Engineer: The target is the ferredoxin subunit of 3-phenylpropionate/trans-cinnamate dioxygenase from Actinomycetes: MTPSNSPAGTASTSTDTGTTGWRRACAASDLADESALGVEIDGQPVCVVRSGGRFYAVRDECSHADVMLSEGEVENGLIECWLHGSQFDLTTGEPTSLPAIEPVPTYPVTIDGDDVLVDLHTNPKRG

The starting antibody Fv, numbered sequentially along its heavy (H:) and light (L:) chains, is: VH: EVQLQQSGAELVRPGASVKLSCTASGFTYTNQVMHWVKQRPEQGLEWIGRIKMSSGRTRYAPKFQDKATITADTSSNTAYLQLSSLTSEDTAVYYCTRAMPGDYGILAYWGQGTTLTVSS VL: DIQMTQTTSSLSASLGDRVTISCRASQDIGTLLNWYQQKPDGTVKLLIYYASNLQSGVPSRFSGSGSGTDYSLTISNLEQEDIATYFCQQMKRIHLTFGGGTKLEIK

The predicted pose of the binder on its target:
Amino acid sequence: MTPSNSPAGTASTSTDTGTTGWRRACAASDLADESALGVEIDGQPVCVVRSGGRFYAVRDECSHADVMLSEGEVENGLIECWLHGSQFDLTTGEPTSLPAIEPVPTYPVTIDGDDVLVDLHTNPKRG
Amino acid sequence: EVQLQQSGAELVRPGASVKLSCTASGFTYTNQVMHWVKQRPEQGLEWIGRIKMSSGRTRYAPKFQDKATITADTSSNTAYLQLSSLTSEDTAVYYCTRAMPGDYGILAYWGQGTTLTVSS
Amino acid sequence: DIQMTQTTSSLSASLGDRVTISCRASQDIGTLLNWYQQKPDGTVKLLIYYASNLQSGVPSRFSGSGSGTDYSLTISNLEQEDIATYFCQQMKRIHLTFGGGTKLEIK
Repeated sequence: MTPSNSPAGTASTSTDTGTTGWRRACAASDLADESALGVEIDGQPVCVVRSGGRFYAVRDECSHADVMLSEGEVENGLIECWLHGSQFDLTTGEPTSLPAIEPVPTYPVTIDGDDVLVDLHTNPKRG
Repeated sequence: EVQLQQSGAELVRPGASVKLSCTASGFTYTNQVMHWVKQRPEQGLEWIGRIKMSSGRTRYAPKFQDKATITADTSSNTAYLQLSSLTSEDTAVYYCTRAMPGDYGILAYWGQGTTLTVSS
Repeated sequence: DIQMTQTTSSLSASLGDRVTISCRASQDIGTLLNWYQQKPDGTVKLLIYYASNLQSGVPSRFSGSGSGTDYSLTISNLEQEDIATYFCQQMKRIHLTFGGGTKLEIK
């Protein structure tokens, strides 16, 4: 992922919602349960996930290979890197299966109406 | 013991379609990934794509995006490779291969290969 | 895509020899590299994964080494059954790619 690829093919990367640090990533109604969407927000690759009706956000990069996590499969609060099959806990970012051993950064998420908002202003969580 | 049995050789005309099959046996788990690989002598080995058998989700190399369709029938443990609009460039041996359970990028088990000849 | 190069396409050696087959990646692949053996009848087997890990059932005369962009497969004490073509394959990036192969013959 690079910042130069985002504006043409992804969800809105900038919004003036009036909330410092919070950025609109996508519409909640447009993200099916057990699915992920890759977006670029302020030059950062973000993977937004809906699973079990809940929303999550992690950095859109597998920790051990050059693969976007948003291209992987979502199931029961886990996201799987499609290339190697490593799974990550969407709450903590921790790998739950090999070959990955490093966590992925997570971001706070909140819902405002039909907007999924991600907080890029605070440091990503480490699980 | 894991074994992959591929369908027999095919001789087809240009412009036709063909569907190759690969049946797996000796598996006790459902989270398996099957890949397809093309081999022509002057082109070497080319990764076509893969399917995760449990979900049916596929990925393709860009070169094969409009040429190949990979499907699966989980009840028979069979993966399929359909090739469309055949030309002489499609003459090759096609392998199915099953990923190692702990890493989908490791092509641990291979079928015997299916020879496809496209000739007028 | 990451290009994998095996500059030696054909190699002749005597029974009992030590043979080394080289593979170079167009960028750092972090030991995410596998080696395969294709026998003359077309049978393909995994030999080495993660650059140096020997697959179950593969004779210990096979070994792999390397890091970054440069990798090698070594066969010690060459045997008749080792007549085959050897391929490297990367799994660092999307679209798995293979080297062009090195055909090994016994003279």

Analyst: All structures and binding outcomes here come from computer prediction, not measurement.

Engineer: The first step makes two replacements, G to L at position H:102 and Y to H at position H:104. H:G102 grazes target H84, L98 and P99. H:Y104 hydrogen-bonds to target E80 and the H84 backbone, and packs against E80, L83, H84 and G85. True or false: the pair would favor binding.

Analyst: False; it is predicted to disfavor binding. No reliable pose emerges, and this step alone cannot say which replacement is responsible. The starting design remains the template, the best design so far.

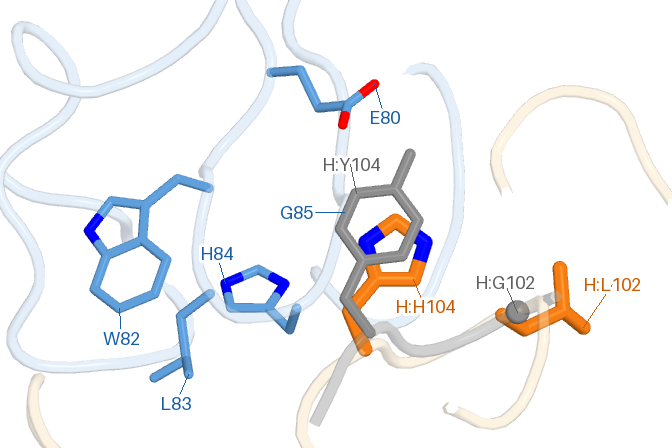
Y to H at H:104 and G to L at H:102, with target E80 and W82 to G85; old side chains are gray, new ones orange and target residues blue. Throughout, dashed lines are the polar contacts of just the one model drawn; some don't hold up in repeat predictions, and the text doesn't count them.

Engineer: Take Y to H at position H:104 alone, changing that tyrosine beside target E80 and L83 to G85. Hypothetically, would binding be worse or better?

Analyst: Worse, by prediction, and again the pose is uncertain. The shorter histidine may be unable to reproduce the tyrosine's reach to E80 in this arrangement.

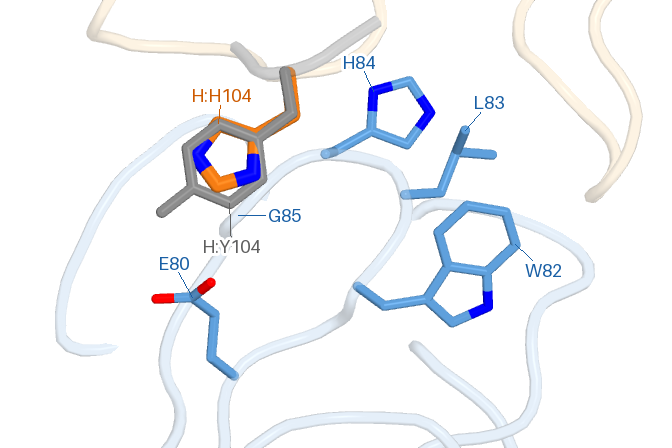
Y to H at H:104, with target E80 and W82 to G85.

Engineer: And G to L at position H:102 alone, where glycine skims target H84, L98 and P99? Would that compromise the hold?

Analyst: Unlikely; the predicted hold stays about the same. The leucine rests against target L98, and L:K92 picks up packing with target D66, without a net benefit. So the histidine probably explains the first step's loss. The template is unchanged.

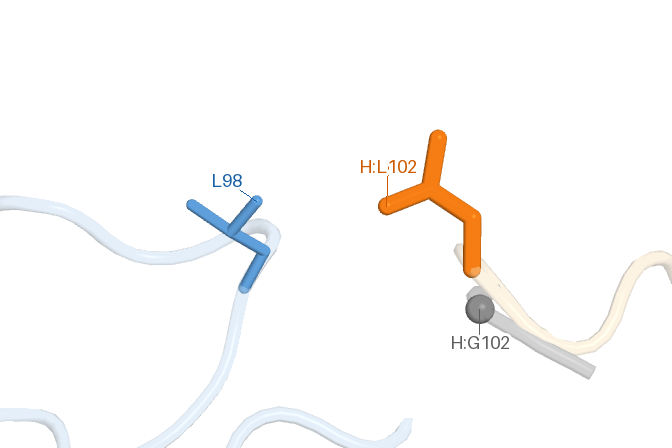
G to L at H:102, with target L98.

Engineer: Next is K to E at position H:52. The lysine lies against target E73 and forms salt bridges with E73 and E80. Does this bring about stronger binding?

Analyst: Yes, much stronger predicted binding, and this becomes the template. H:E52 sits near those two glutamates, which should repel it, so its own contacts don't explain the gain. But the pose shifts. H:R57 now makes a salt bridge with target E80, H:R59 makes one with E73, and H:Y104 gains a backbone hydrogen bond with L83. H:S55 loses its bond to E73, and H:R57 its bonds to the E71 and G72 backbone. Plausibly, the new pose lets the arginines serve this acidic patch better.

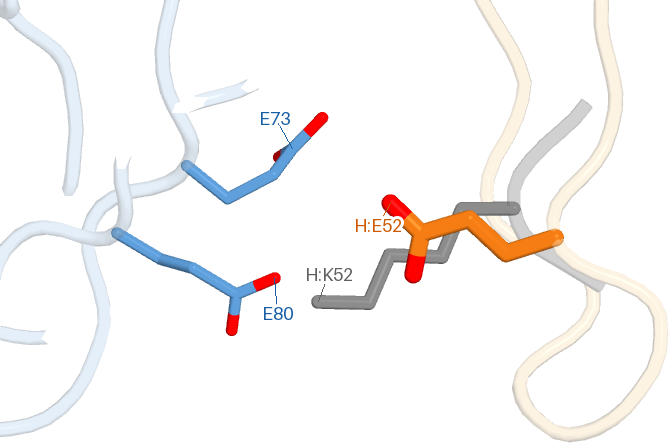
K to E at H:52, with target E73 and E80.

Engineer: H:R50 packs against target W82 and hydrogen-bonds to its backbone. What happens with R to I at position H:50?

Analyst: Predicted binding deteriorates sharply, with no dependable pose. Isoleucine is shorter and has no side-chain hydrogen-bond donor, so it probably cannot anchor W82 as arginine does. The arginine stays.

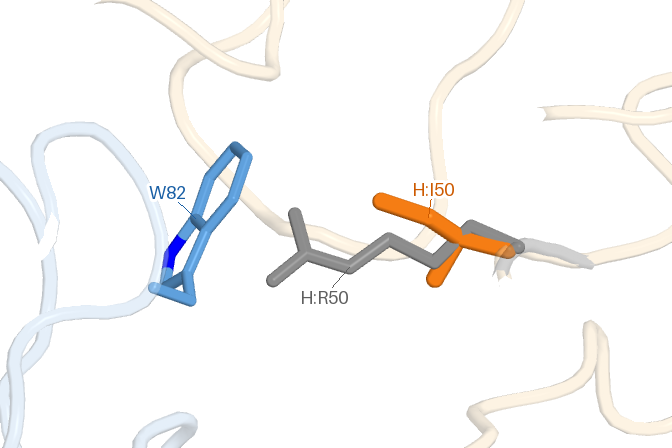
R to I at H:50, overlaid on the template's pose, with target W82.

Engineer: Now Y to H at position H:104 with L to Y at position L:32. In this template H:Y104 packs against target L83 and H84, with a backbone bond to L83. L:L32 only brushes target D66, V67 and L83. True or false: these would favor binding.

Analyst: True, as predicted, and both enter the template. L:Y32 spreads across target A65, D66, V67 and L83 and hydrogen-bonds to the D66 backbone. H:H104 keeps the L83 contacts and adds a hydrogen bond to the W82 backbone. The histidine may be acceptable now because the tyrosine it replaces had already lost its E80 bond in the shifted pose. Neither replacement appears alone on this template, so they share the credit.

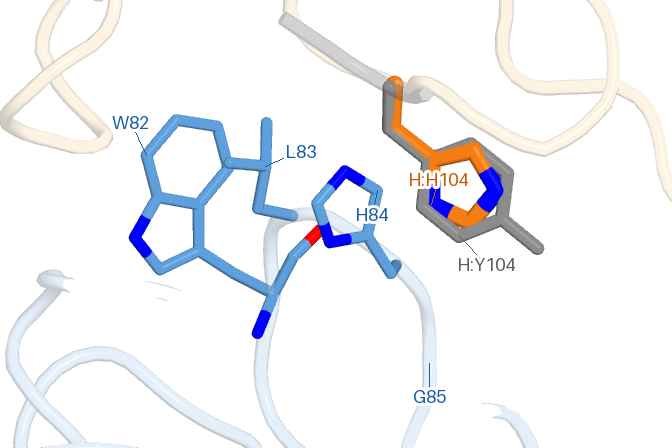
Y to H at H:104, with target W82 to G85.

Engineer: L:K92 meets target D66 through packing, a salt bridge and a hydrogen bond to its backbone. Would K to Y at position L:92 make binding worse or better?

Analyst: Worse, the prediction says. Tyrosine still lies against D66, but both polar interactions disappear. That aspartate seems to want a positive partner, so the lysine is retained.

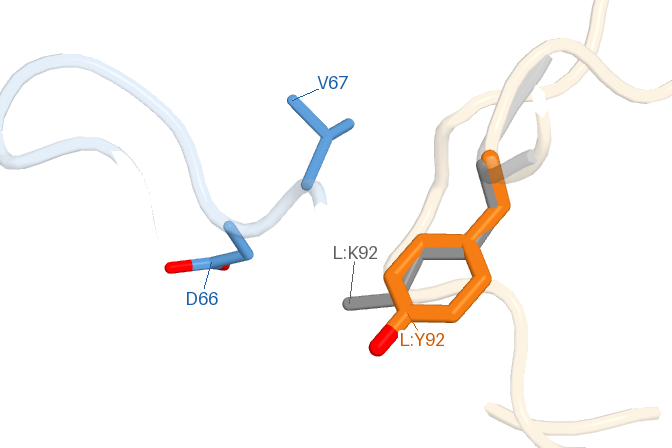
K to Y at L:92, with target D66 and V67.

Engineer: Suppose K to Y at position L:92 comes with Y to N at position L:32, changing both the lysine paired with target D66 and the ring covering A65 to V67 and L83. Would that compromise the hold?

Analyst: Yes, the predicted hold weakens greatly. L:Y92 packs against target D66 and V67, while L:N32 hardly reaches V67 and L83. The loss exceeds that from L:Y92 alone, suggesting that the broad ring and hydrogen bond of L:Y32 matter.

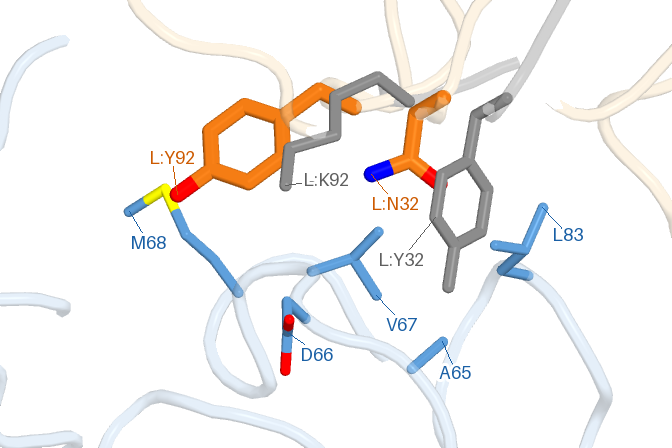
K to Y at L:92 and Y to N at L:32, with target A65 to M68 and L83.

Engineer: Then R to G at position H:59 with Y to R at position L:32. H:R59 forms a salt bridge with target E73 and hydrogen-bonds to the E71 and G72 backbone. L:Y32 covers target A65 to V67 and L83. Does stronger binding result?

Analyst: No, predicted binding weakens severely, and the pose is unresolved. Glycine has no side chain for those bonds, and arginine may suit the nonpolar V67 and L83 poorly. The blame cannot be divided, and neither is kept.

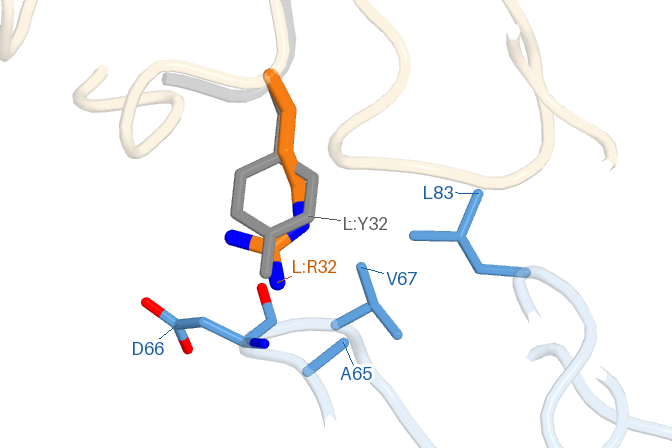
Y to R at L:32, overlaid on the template's pose, with target A65 to V67 and L83.

Engineer: What happens with only R to Y at position H:59, the arginine engaging target E71, G72 and E73?

Analyst: Binding is expected to deteriorate. Tyrosine hydrogen-bonds to E73, and H:E52 no longer sits close to that like charge. Apparently this does not repay the lost salt bridge and backbone bonds, so the arginine remains.

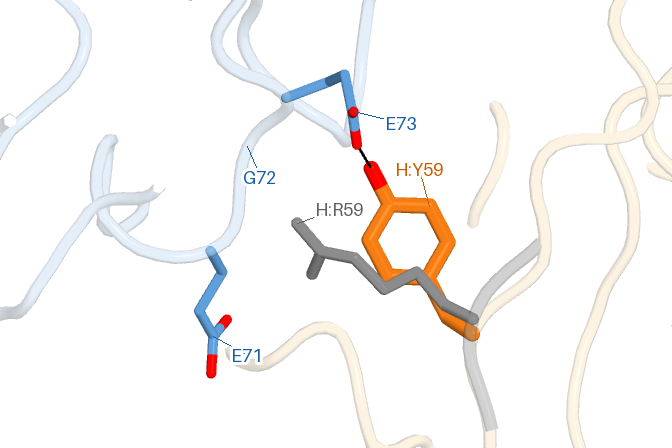
R to Y at H:59, with target E71, G72 and E73.

Engineer: Consider M to T at position H:34 with G to D at position H:102. H:M34 has no consistent target contact, and H:G102 grazes target L83 and H84. True or false: these would favor binding.

Analyst: False; predicted binding is essentially unaffected, and the template stands. The threonine stays off the target and the aspartate only grazes the same residues. H:H104 loses its bond to the W82 backbone, which hints that this bond is dispensable.

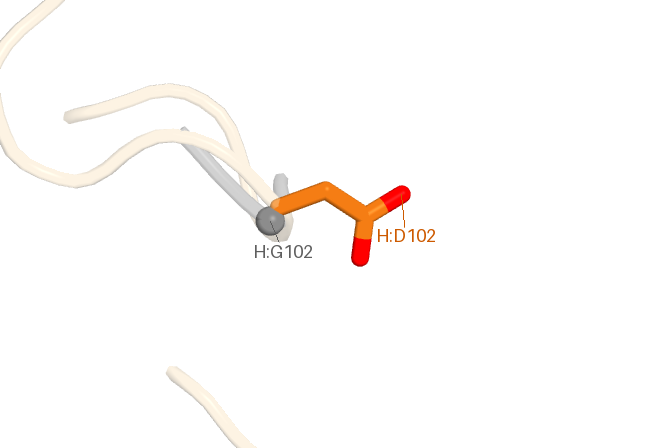
G to D at H:102, with no target residue near enough to draw.

Engineer: Would G to Q at position H:102, that same glycine at the edge of target L83 and H84, make binding worse or better?

Analyst: Far worse in the prediction, with no trustworthy pose. The contacts don't explain why. Size alone is an unconvincing reason, since leucine was tolerated on the starting design and aspartate in the previous pair. Glycine stays.

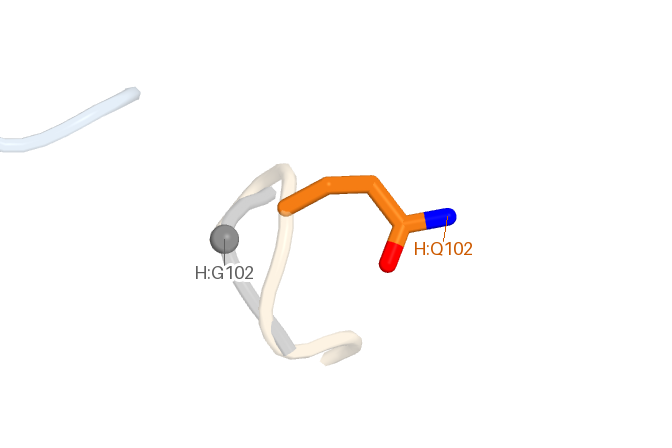
G to Q at H:102, overlaid on the template's pose, with no target residue near enough to draw.

Engineer: H:R57 packs against target E73 and makes a salt bridge with E80. Would R to Y at position H:57 compromise the hold?

Analyst: Unlikely; the predicted hold is about the same. Tyrosine keeps the E73 packing and hydrogen-bonds to target E75, while H:E52 is no longer close to E73. These changes may offset the lost salt bridge. The template keeps arginine.

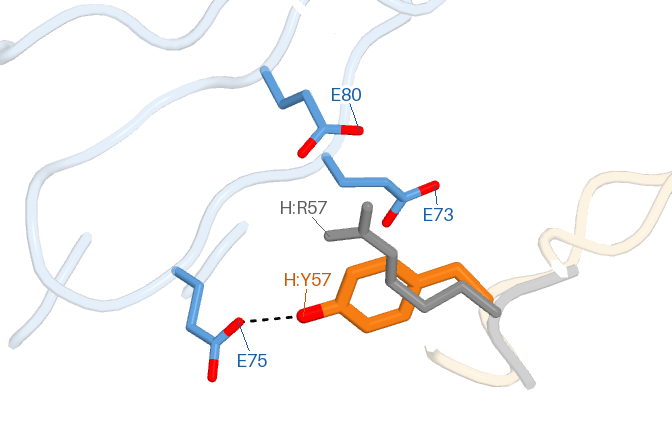
R to Y at H:57, with target E73, E75 and E80.

Engineer: Next, G to S at position H:102 with M to V at position L:91. The glycine skims target L83 and H84, and the methionine skims target V67, W82 and L83. Does binding become stronger?

Analyst: No, predicted binding weakens. Both new residues make the same faint contacts, so those offer no explanation. Loop shape might be affected, but neither replacement can be singled out, and neither is kept.

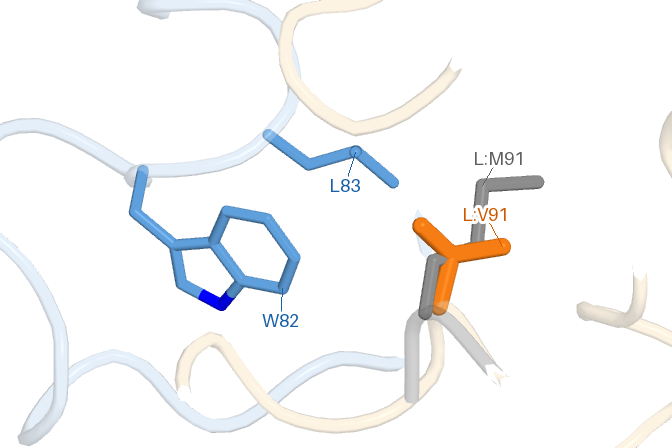
M to V at L:91, with target W82 and L83.

Engineer: Which design comes out best overall?

Analyst: The one carrying K to E at H:52, Y to H at H:104 and L to Y at L:32. It is predicted to bind far better than the start, with moderate confidence in its interface: VH: EVQLQQSGAELVRPGASVKLSCTASGFTYTNQVMHWVKQRPEQGLEWIGRIEMSSGRTRYAPKFQDKATITADTSSNTAYLQLSSLTSEDTAVYYCTRAMPGDHGILAYWGQGTTLTVSS VL: DIQMTQTTSSLSASLGDRVTISCRASQDIGTYLNWYQQKPDGTVKLLIYYASNLQSGVPSRFSGSGSGTDYSLTISNLEQEDIATYFCQQMKRIHLTFGGGTKLEIK

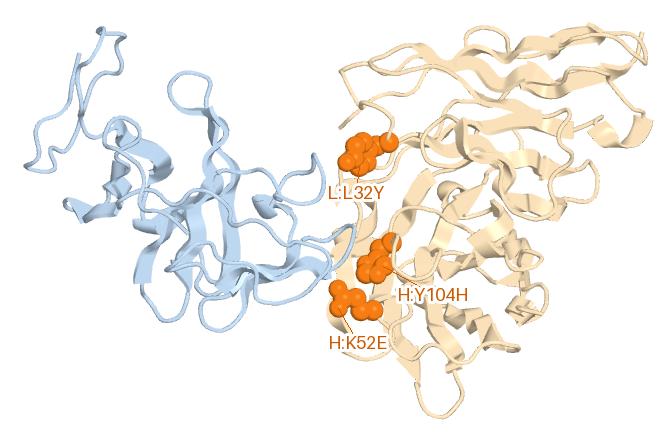
The whole final complex, with the target pale blue, the binder pale orange and side chains that differ from the start as orange spheres.

Engineer: So what does this target want from a binder?

Analyst: The predictions favor arginine at H:50 against target W82, arginine at H:59 for target E71 to E73, and lysine at L:92 for target D66. They also favor tyrosine at L:32 over target A65 to V67 and L83, adopted together with histidine at H:104. Further modelled contacts come from H:D103 and L:Y50 at target H84, and L:R93 and L:I94 around target E71, though none of those positions is varied.

An acidic target does not call for positive charge everywhere: H:52 does better with glutamate than lysine, apparently through a changed pose, and H:57 accepts arginine or tyrosine. The predictions argue against replacing H:R50, H:R59 or L:K92 with uncharged residues, shrinking L:Y32, or putting histidine at H:104 in the starting design. H:102 is best left as glycine, since no replacement there brings a predicted gain and glutamine costs heavily.